Engineer: The target is a DUF4219 domain-containing protein from Pentapetalae, possibly just one domain of it: MATGNTQTTIPKLFKDNYDHWCIQMRALLGAQDAMDMVEDGYEESTSKQTEATMTDTRRKIIQSDRKKDCKAKSILYQGPDEATFEIIAPLKTSKEVWETLHKTYRGVDKVEGIRL

The starting binder is this nanobody, numbered sequentially along its chain: QVQLQESGGGLVQAGGSLRLSCAASGNTDGIRFMGWYRQAPGKERELVAGIAEDGIPYYADSVKGRFTISRDNAKNTVYLQMNSLKPEDTAVYYCAVMVEVDRDIFRIERYWGQGTQVTVSS

Backbone model:
Amino acid sequence: MATGNTQTTIPKLFKDNYDHWCIQMRALLGAQDAMDMVEDGYEESTSKQTEATMTDTRRKIIQSDRKKDCKAKSILYQGPDEATFEIIAPLKTSKEVWETLHKTYRGVDKVEGIRL
Amino acid sequence: QVQLQESGGGLVQAGGSLRLSCAASGNTDGIRFMGWYRQAPGKERELVAGIAEDGIPYYADSVKGRFTISRDNAKNTVYLQMNSLKPEDTAVYYCAVMVEVDRDIFRIERYWGQGTQVTVSS
Repeated sequence: MATGNTQTTIPKLFKDNYDHWCIQMRALLGAQDAMDMVEDGYEESTSKQTEATMTDTRRKIIQSDRKKDCKAKSILYQGPDEATFEIIAPLKTSKEVWETLHKTYRGVDKVEGIRL
Repeated sequence: QVQLQESGGGLVQAGGSLRLSCAASGNTDGIRFMGWYRQAPGKERELVAGIAEDGIPYYADSVKGRFTISRDNAKNTVYLQMNSLKPEDTAVYYCAVMVEVDRDIFRIERYWGQGTQVTVSS
């Protein structure tokens, strides 16, 4: 426990740093083996959401994917402010969170001085 | 479709502690988020702490390090342990849940408890 690891610090997301924040988050999520969950998602129970009828092998795969997705969400939750967190809190997957953050911040001010 | 029952509020001296609980009943299968909001007189309701379906907690900066949220999934109950209470924590505290009611269009409905008063005297 002695590392005091500063490289795991989650960057705060502000209105004016979204593009930079994304670069940092891609690196962090990639290092945690979670970026594929964020970009590609995973196969959830596509025809049914109940797990009672699937095979044990498929159940284990889905459970493993859910754990990876949960790790990605836990990292993503730490950047946004309160108002943005309320928007993403009910989303099920890290992919939905990532895409929603993109829509939320890309429509405001993604580059220098767009406002007049 | 979801009923919320809060308990645990009251009067406490500054520096003291309270533990709030909120039990959800009814159609709870779609709950994606459970949390605590508060509203002080003359202020807008604000998110204090919440916990998503995956168990990851969120805290407002004003309470971070003093409040701890937790959830008992078997009981559909969320708890807020409030330590080192300050007079500015005085408010009505509301339990809230966000429920997914239609997955195809990602429709979320929010349900509120009736609120419980927390008063912190100096």

Where do they meet?

Analyst: On a mostly helical face of the target, which presents C70, S74, Y77, F85, A89 and the loop residue P90, along with basic K73 and K92 and acidic E82 and E86. All three of the nanobody's CDR loops take part, as does its framework. Every structure and effect here is a computer prediction, with no assay behind it. Each round is compared with the parent, the best design so far.

Engineer: The first round makes D54E and R110K. What do those residues do?

Analyst: D54 in CDR2 rests against target C70 and forms a salt bridge with K73, while R110 in CDR3 pairs with target E86. The mutations are predicted to stabilize the complex, so this becomes the parent. Both salt bridges survive, and binder R32 gains hydrogen bonds to the backbone of target P90 and L91, though it also nears the like-charged K73. The altered side-chain lengths may let the nanobody settle better.

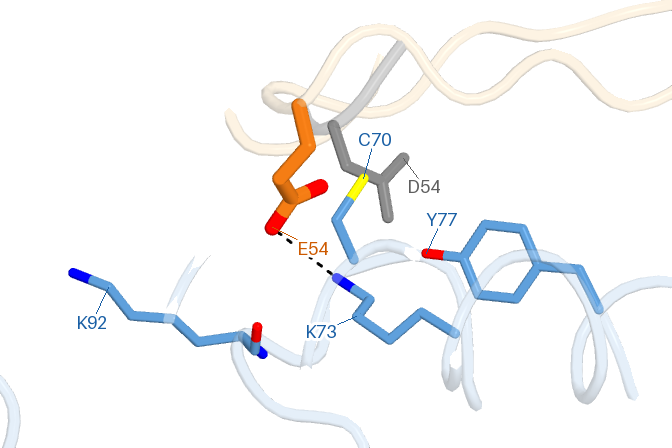
D54E is shown beside target C70, K73, Y77 and K92, with the old side chain gray, the new one orange and target residues blue. These views use one predicted model apiece and draw its polar contacts as dashes; the text counts only contacts that most of the models share.

Engineer: What about A52W with F106I?

Analyst: A52 in CDR2 lies against target Y77, and F106 in CDR3 against target L91. This pair is predicted to destabilize the complex, and the parent stays. W52 reaches target Y77, F85 and A89 and adds hydrogen bonds, but I106 only grazes the target, and binder F33, Y37 and M98 each lose packing. The bulky indole may gain its contacts at its neighbors' expense, though the loss of the ring at 106 could also matter.

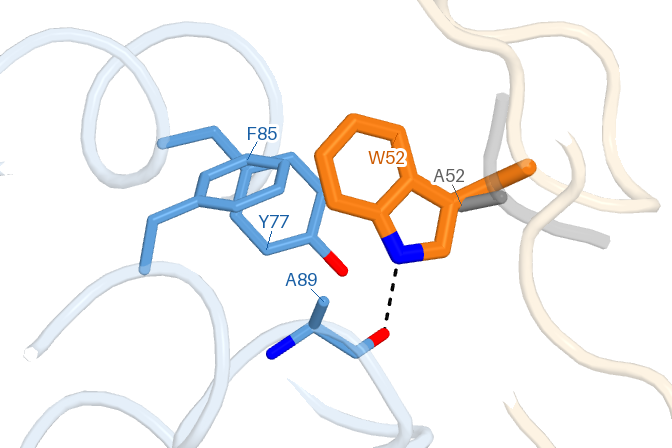
A52W is shown with target Y77, F85 and A89.

Engineer: And R32K with Y58F?

Analyst: R32 in CDR1 has those backbone hydrogen bonds and leans on target P90 and K92. Y58 in CDR2 sits against target F85. The prediction is a less stable complex, so neither is kept. F58 touches target E82 and F85, while K32 retains only P90. Losing the arginine's hydrogen bonds is a plausible cost, but so is losing the tyrosine's hydroxyl.

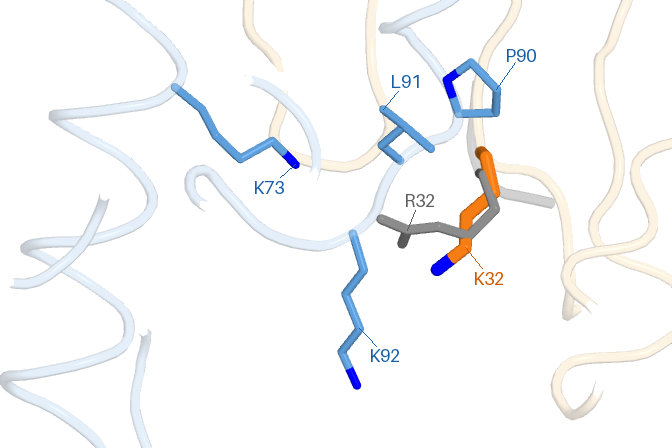
R32K appears among target K73, P90, L91 and K92.

Engineer: Next come E54W and K110Y.

Analyst: These replace the binder's salt-bridge partners for target K73 and E86. They are predicted to destabilize the complex greatly and are dropped. The nanobody has no reliable placement, so there are no new contacts to describe. Neutral aromatic rings probably cannot stand in for the charge pairs.

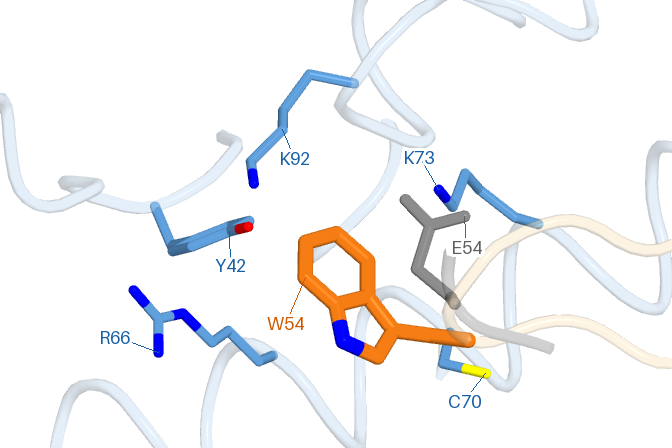
E54W is drawn with target Y42, R66, C70, K73 and K92.

Engineer: How do Y58L and F106Y fare?

Analyst: In the parent, Y58 contacts target F85 and F106 contacts target L91. Predicted stability is essentially unchanged, and the parent stands. L58 lies against target E82 and F85, and Y106 keeps L91, reaches E96 and hydrogen-bonds to target E99. Binder R32, however, loses its backbone hydrogen bonds, so gains and losses may cancel.

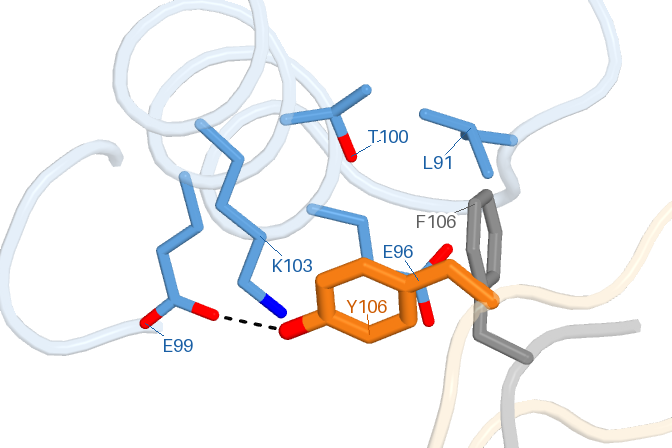
F106Y is shown with target L91, E96, E99, T100 and K103, with the old binder laid onto the new pose.

Engineer: What happens with R32M and A52L?

Analyst: R32 engages the target's loop from P90 to K92, and A52 touches target Y77. A large destabilization is predicted, and both are discarded. The binding arrangement becomes uncertain. Methionine cannot make the arginine's polar contacts, and leucine may crowd Y77, but the two effects cannot be separated.

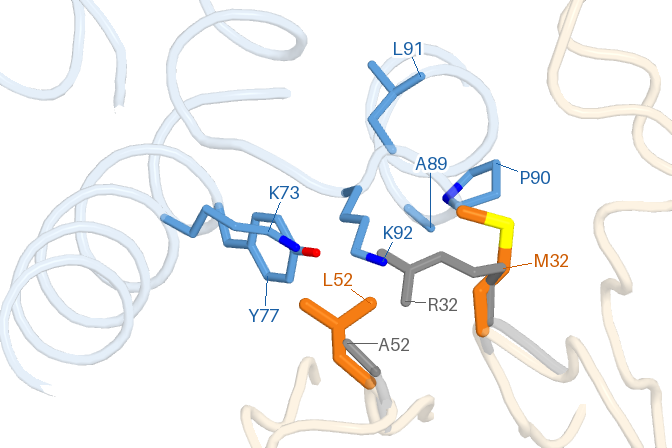
The R32M and A52L variant is laid onto the earlier design's pose, beside target K73, Y77, A89, P90, L91 and K92.

Engineer: Take E54D, Y58R and V99I together.

Analyst: E54 meets target C70 and K73, Y58 meets target F85, and V99 in CDR3 has no consistent target contact. The trio is predicted to destabilize the complex severely, leaving the parent in place. No dependable pose emerges, and contacts don't identify the cause, particularly since aspartate at 54 pairs with target K73 in the starting design.

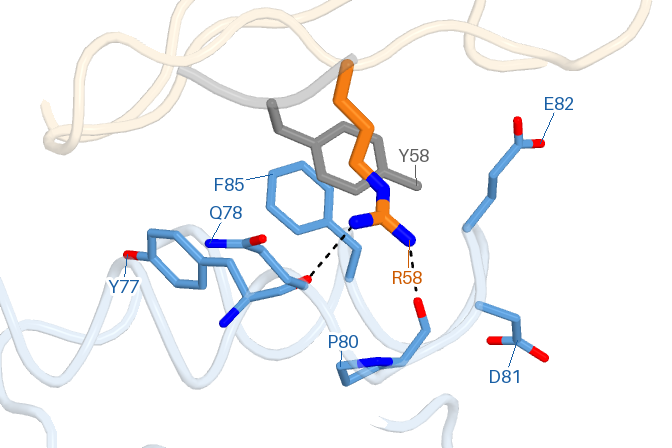
Y58R is shown near target Y77, Q78, P80, D81, E82 and F85.

Engineer: What if R32W, Y58W and F106W go in at once?

Analyst: The old residues touch the target's P90 loop, F85 and L91, respectively. The complex is predicted to be far less stable, so none carries forward. The nanobody's position is unresolved, perhaps because this much added bulk stops the surfaces from fitting together.

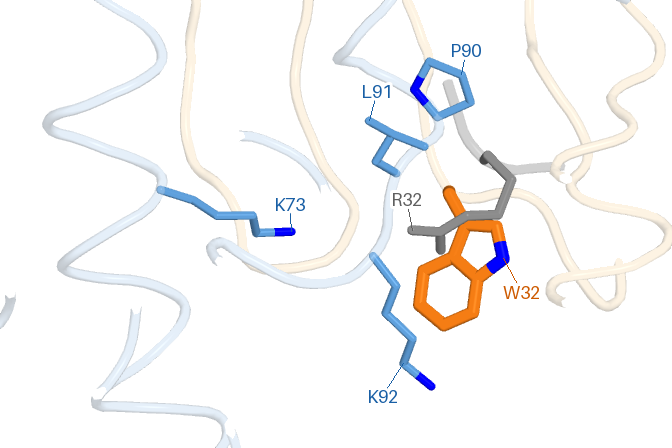
R32W is drawn against target K73, P90, L91 and K92.

Engineer: How about Y58R with D104S?

Analyst: Y58 rests on target F85, while D104 in CDR3 makes no lasting contact. These mutations are predicted to stabilize the complex, giving a new parent. R58 keeps F85, adds packing against target Y77, and hydrogen-bonds to the backbone of target Y77 and P80. S104 still has no steady partner. Arginine suits a helix end, where exposed carbonyls can accept hydrogen bonds, so it is the likelier contributor, though it is not isolated. Its earlier poor showing may reflect the accompanying E54D or V99I.

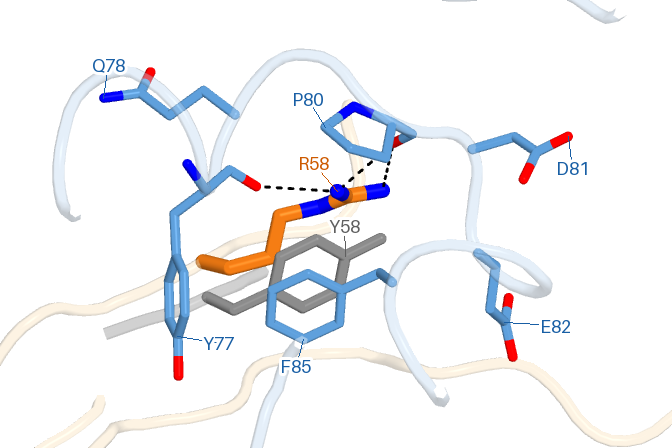
Y58R appears with target Y77, Q78, P80, D81, E82 and F85.

Engineer: Now R32E, A52N and P57T.

Analyst: R32 hydrogen-bonds to the target's P90 backbone but sits near positive K73 and K92. A52 touches target Y77, which P57 in CDR2 only brushes. Together the mutations are predicted to stabilize the complex, and all join the parent. E32 keeps its packing against P90 and forms a salt bridge with target K92, as does binder E100. N52 stays against Y77, and T57 makes a backbone hydrogen bond to target Q78, although binder E54 now nears acidic target D69. Reversing the charge at 32 plausibly suits the lysines, and replacing proline frees a backbone NH, but the credit belongs to the set.

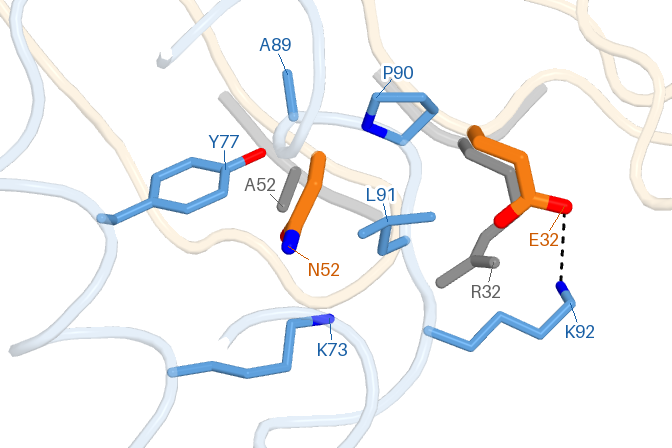
R32E and A52N are shown with target K73, Y77, A89, P90, L91 and K92.

Engineer: What do F33W and K110F do?

Analyst: F33 in CDR1 covers target F85 and A89, and K110 pairs with target E86. They are predicted to destabilize the complex sharply and are left out. With no trustworthy pose, I can only infer that tryptophan overfills the hydrophobic patch, that E86 misses its positive partner, or both.

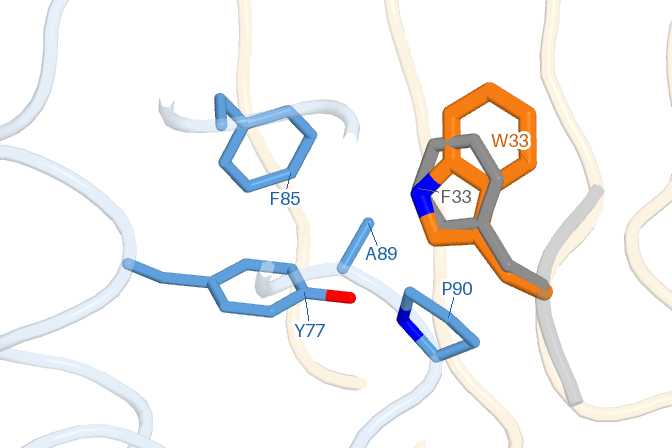
The F33W variant is laid onto the earlier design's pose, with target Y77, F85, A89 and P90.

Engineer: And I56V with R58I?

Analyst: I56 in CDR2 nestles among target C70, K73, S74 and Y77, while R58 hydrogen-bonds to the target's Y77 and P80 backbone. Predicted stability falls steeply, and the parent is retained. The docking is unclear. Valine may underfill its spot on the helix, and isoleucine's side chain cannot donate hydrogen bonds.

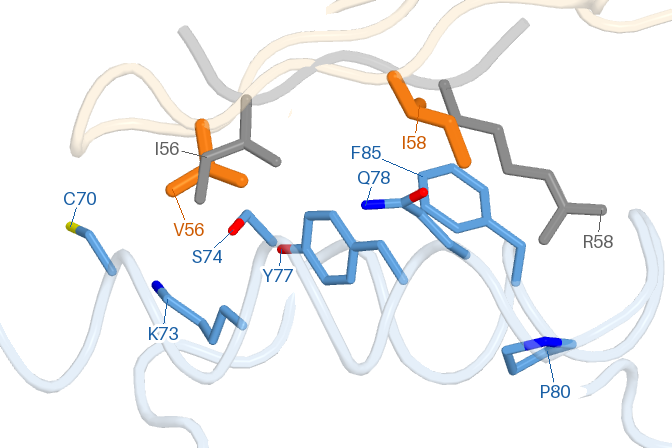
R58I and I56V are drawn with target C70, K73, S74, Y77, Q78, P80 and F85.

Engineer: Next is R58E with F106Y.

Analyst: Besides its hydrogen bonds, R58 lies along target Y77 and F85, whereas F106 now just skims target E96. This combination is predicted to destabilize the complex heavily and is set aside. No well-defined pose remains. F106Y was tolerated alongside Y58L, so I suspect the glutamate, which would face backbone carbonyls and the target's acidic D81 and E82.

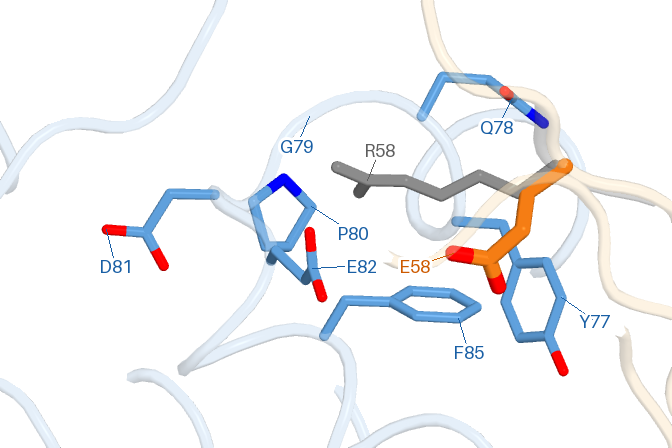
The R58E variant is laid onto the earlier design's pose, near target Y77, Q78, G79, P80, D81, E82 and F85.

Engineer: What about T57S and R58P?

Analyst: T57's backbone bonds to target Q78, and R58 holds the same helix end. A much less stable complex is predicted, so the parent continues. The placement is again unreliable. Serine could keep a backbone bond, but proline removes the arginine's hydrogen-bond donors and may distort the binder's strand.

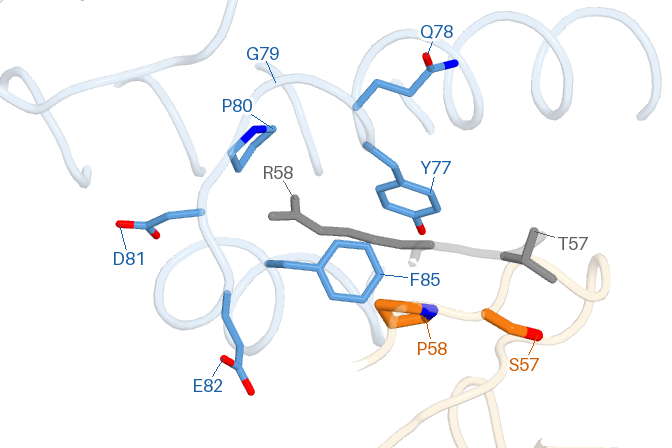
R58P and T57S appear with target Y77, Q78, G79, P80, D81, E82 and F85.

Engineer: How do M98A and I108V compare with the parent?

Analyst: Both are in CDR3, where M98 spans target E86, A89 and P90, and I108 also touches P90. Shortening them is predicted to destabilize the complex greatly, and they are not kept. Both smaller residues still touch P90, but A98 no longer reaches E86 or A89. Binder R58 loses its packing against target Y77, and binder E100 loses K92 and approaches acidic target E96. A new salt bridge from binder R103 to E96 apparently cannot make up for the thinner hydrophobic packing.

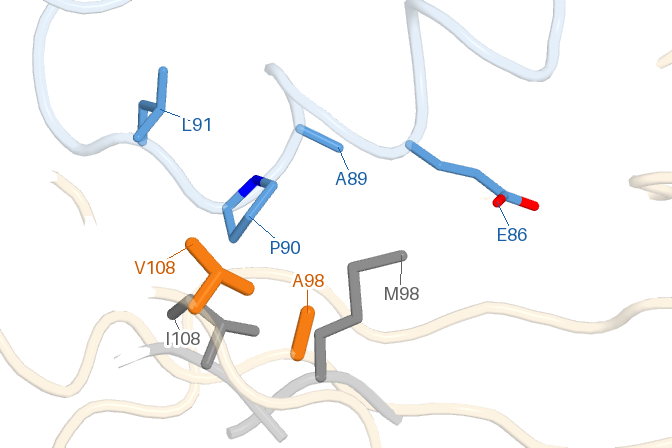
M98A and I108V are shown with target E86, A89, P90 and L91.

Engineer: Consider I56M, R58W and K110E.

Analyst: I56 and R58 grip the target helix bearing Y77, and K110 pairs with target E86. The predicted destabilization is large, and the parent is unchanged. The pose cannot be trusted. Glutamate at 110 would turn attraction into repulsion, though either CDR2 mutation could contribute.

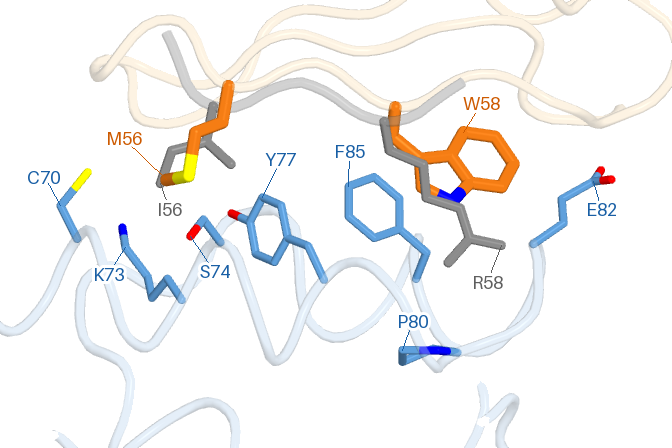
R58W and I56M are drawn with target C70, K73, S74, Y77, P80, E82 and F85.

Engineer: And I56T with R58K?

Analyst: I56 supplies nonpolar packing from target C70 to Y77, and R58 bonds to the target's Y77 and P80 backbone. These too are predicted to destabilize the complex strongly and are dropped. No clear arrangement results. Threonine is smaller and more polar, and lysine keeps the charge but lacks arginine's flat, branched set of donors, so either could be responsible.

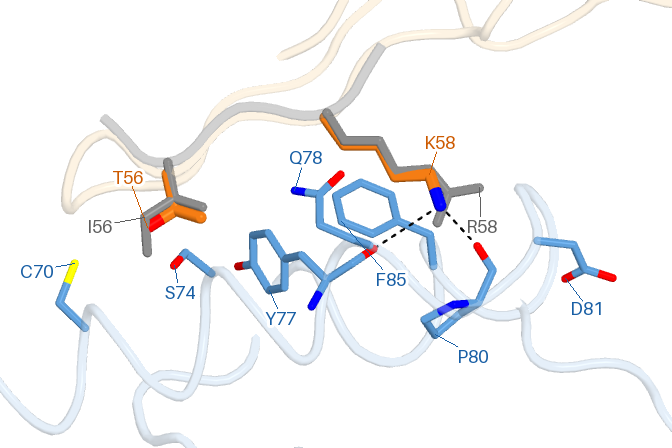
R58K and I56T appear with target C70, S74, Y77, Q78, P80, D81 and F85.

Engineer: Which design comes out best overall?

Analyst: The one carrying R32E, A52N, D54E, P57T, Y58R, D104S and R110K. It is predicted to form a far more stable complex than the start, with a confidently modelled interface. Its sequence is: QVQLQESGGGLVQAGGSLRLSCAASGNTDGIEFMGWYRQAPGKERELVAGINEEGITRYADSVKGRFTISRDNAKNTVYLQMNSLKPEDTAVYYCAVMVEVDRSIFRIEKYWGQGTQVTVSS

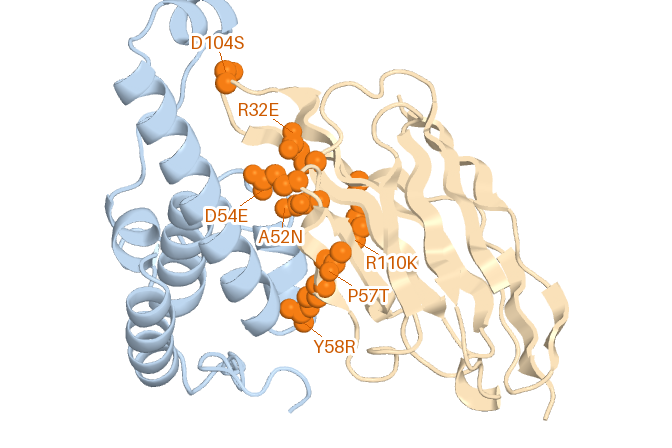
The whole final complex is shown with the target pale blue, the binder pale orange and the side chains that differ from the start as orange spheres.

Engineer: So what does this target want from a binder?

Analyst: The predictions favor a snug hydrophobic center flanked by matched charges. Binder F33, M98 and I108 cover target F85, A89 and P90, while I56 and the modest-sized N52 fit against the Y77 helix. Framework Y37 and L47 add contacts to target E86 and E82. Around this center, the favored side chains are acidic at binder 32, 54 and 100, facing target K92 and K73, and basic at 110, facing target E86. At the helix end, the best design uses R58 and the backbone of T57 to hydrogen-bond to target Y77, Q78 and P80.

The predictions argue against adding tryptophan at the interface, trimming the hydrophobic side chains, removing the positive charge at 110 or replacing R58 once it is in place. Since the mutations always come in groups, those preferences for individual positions remain inferences.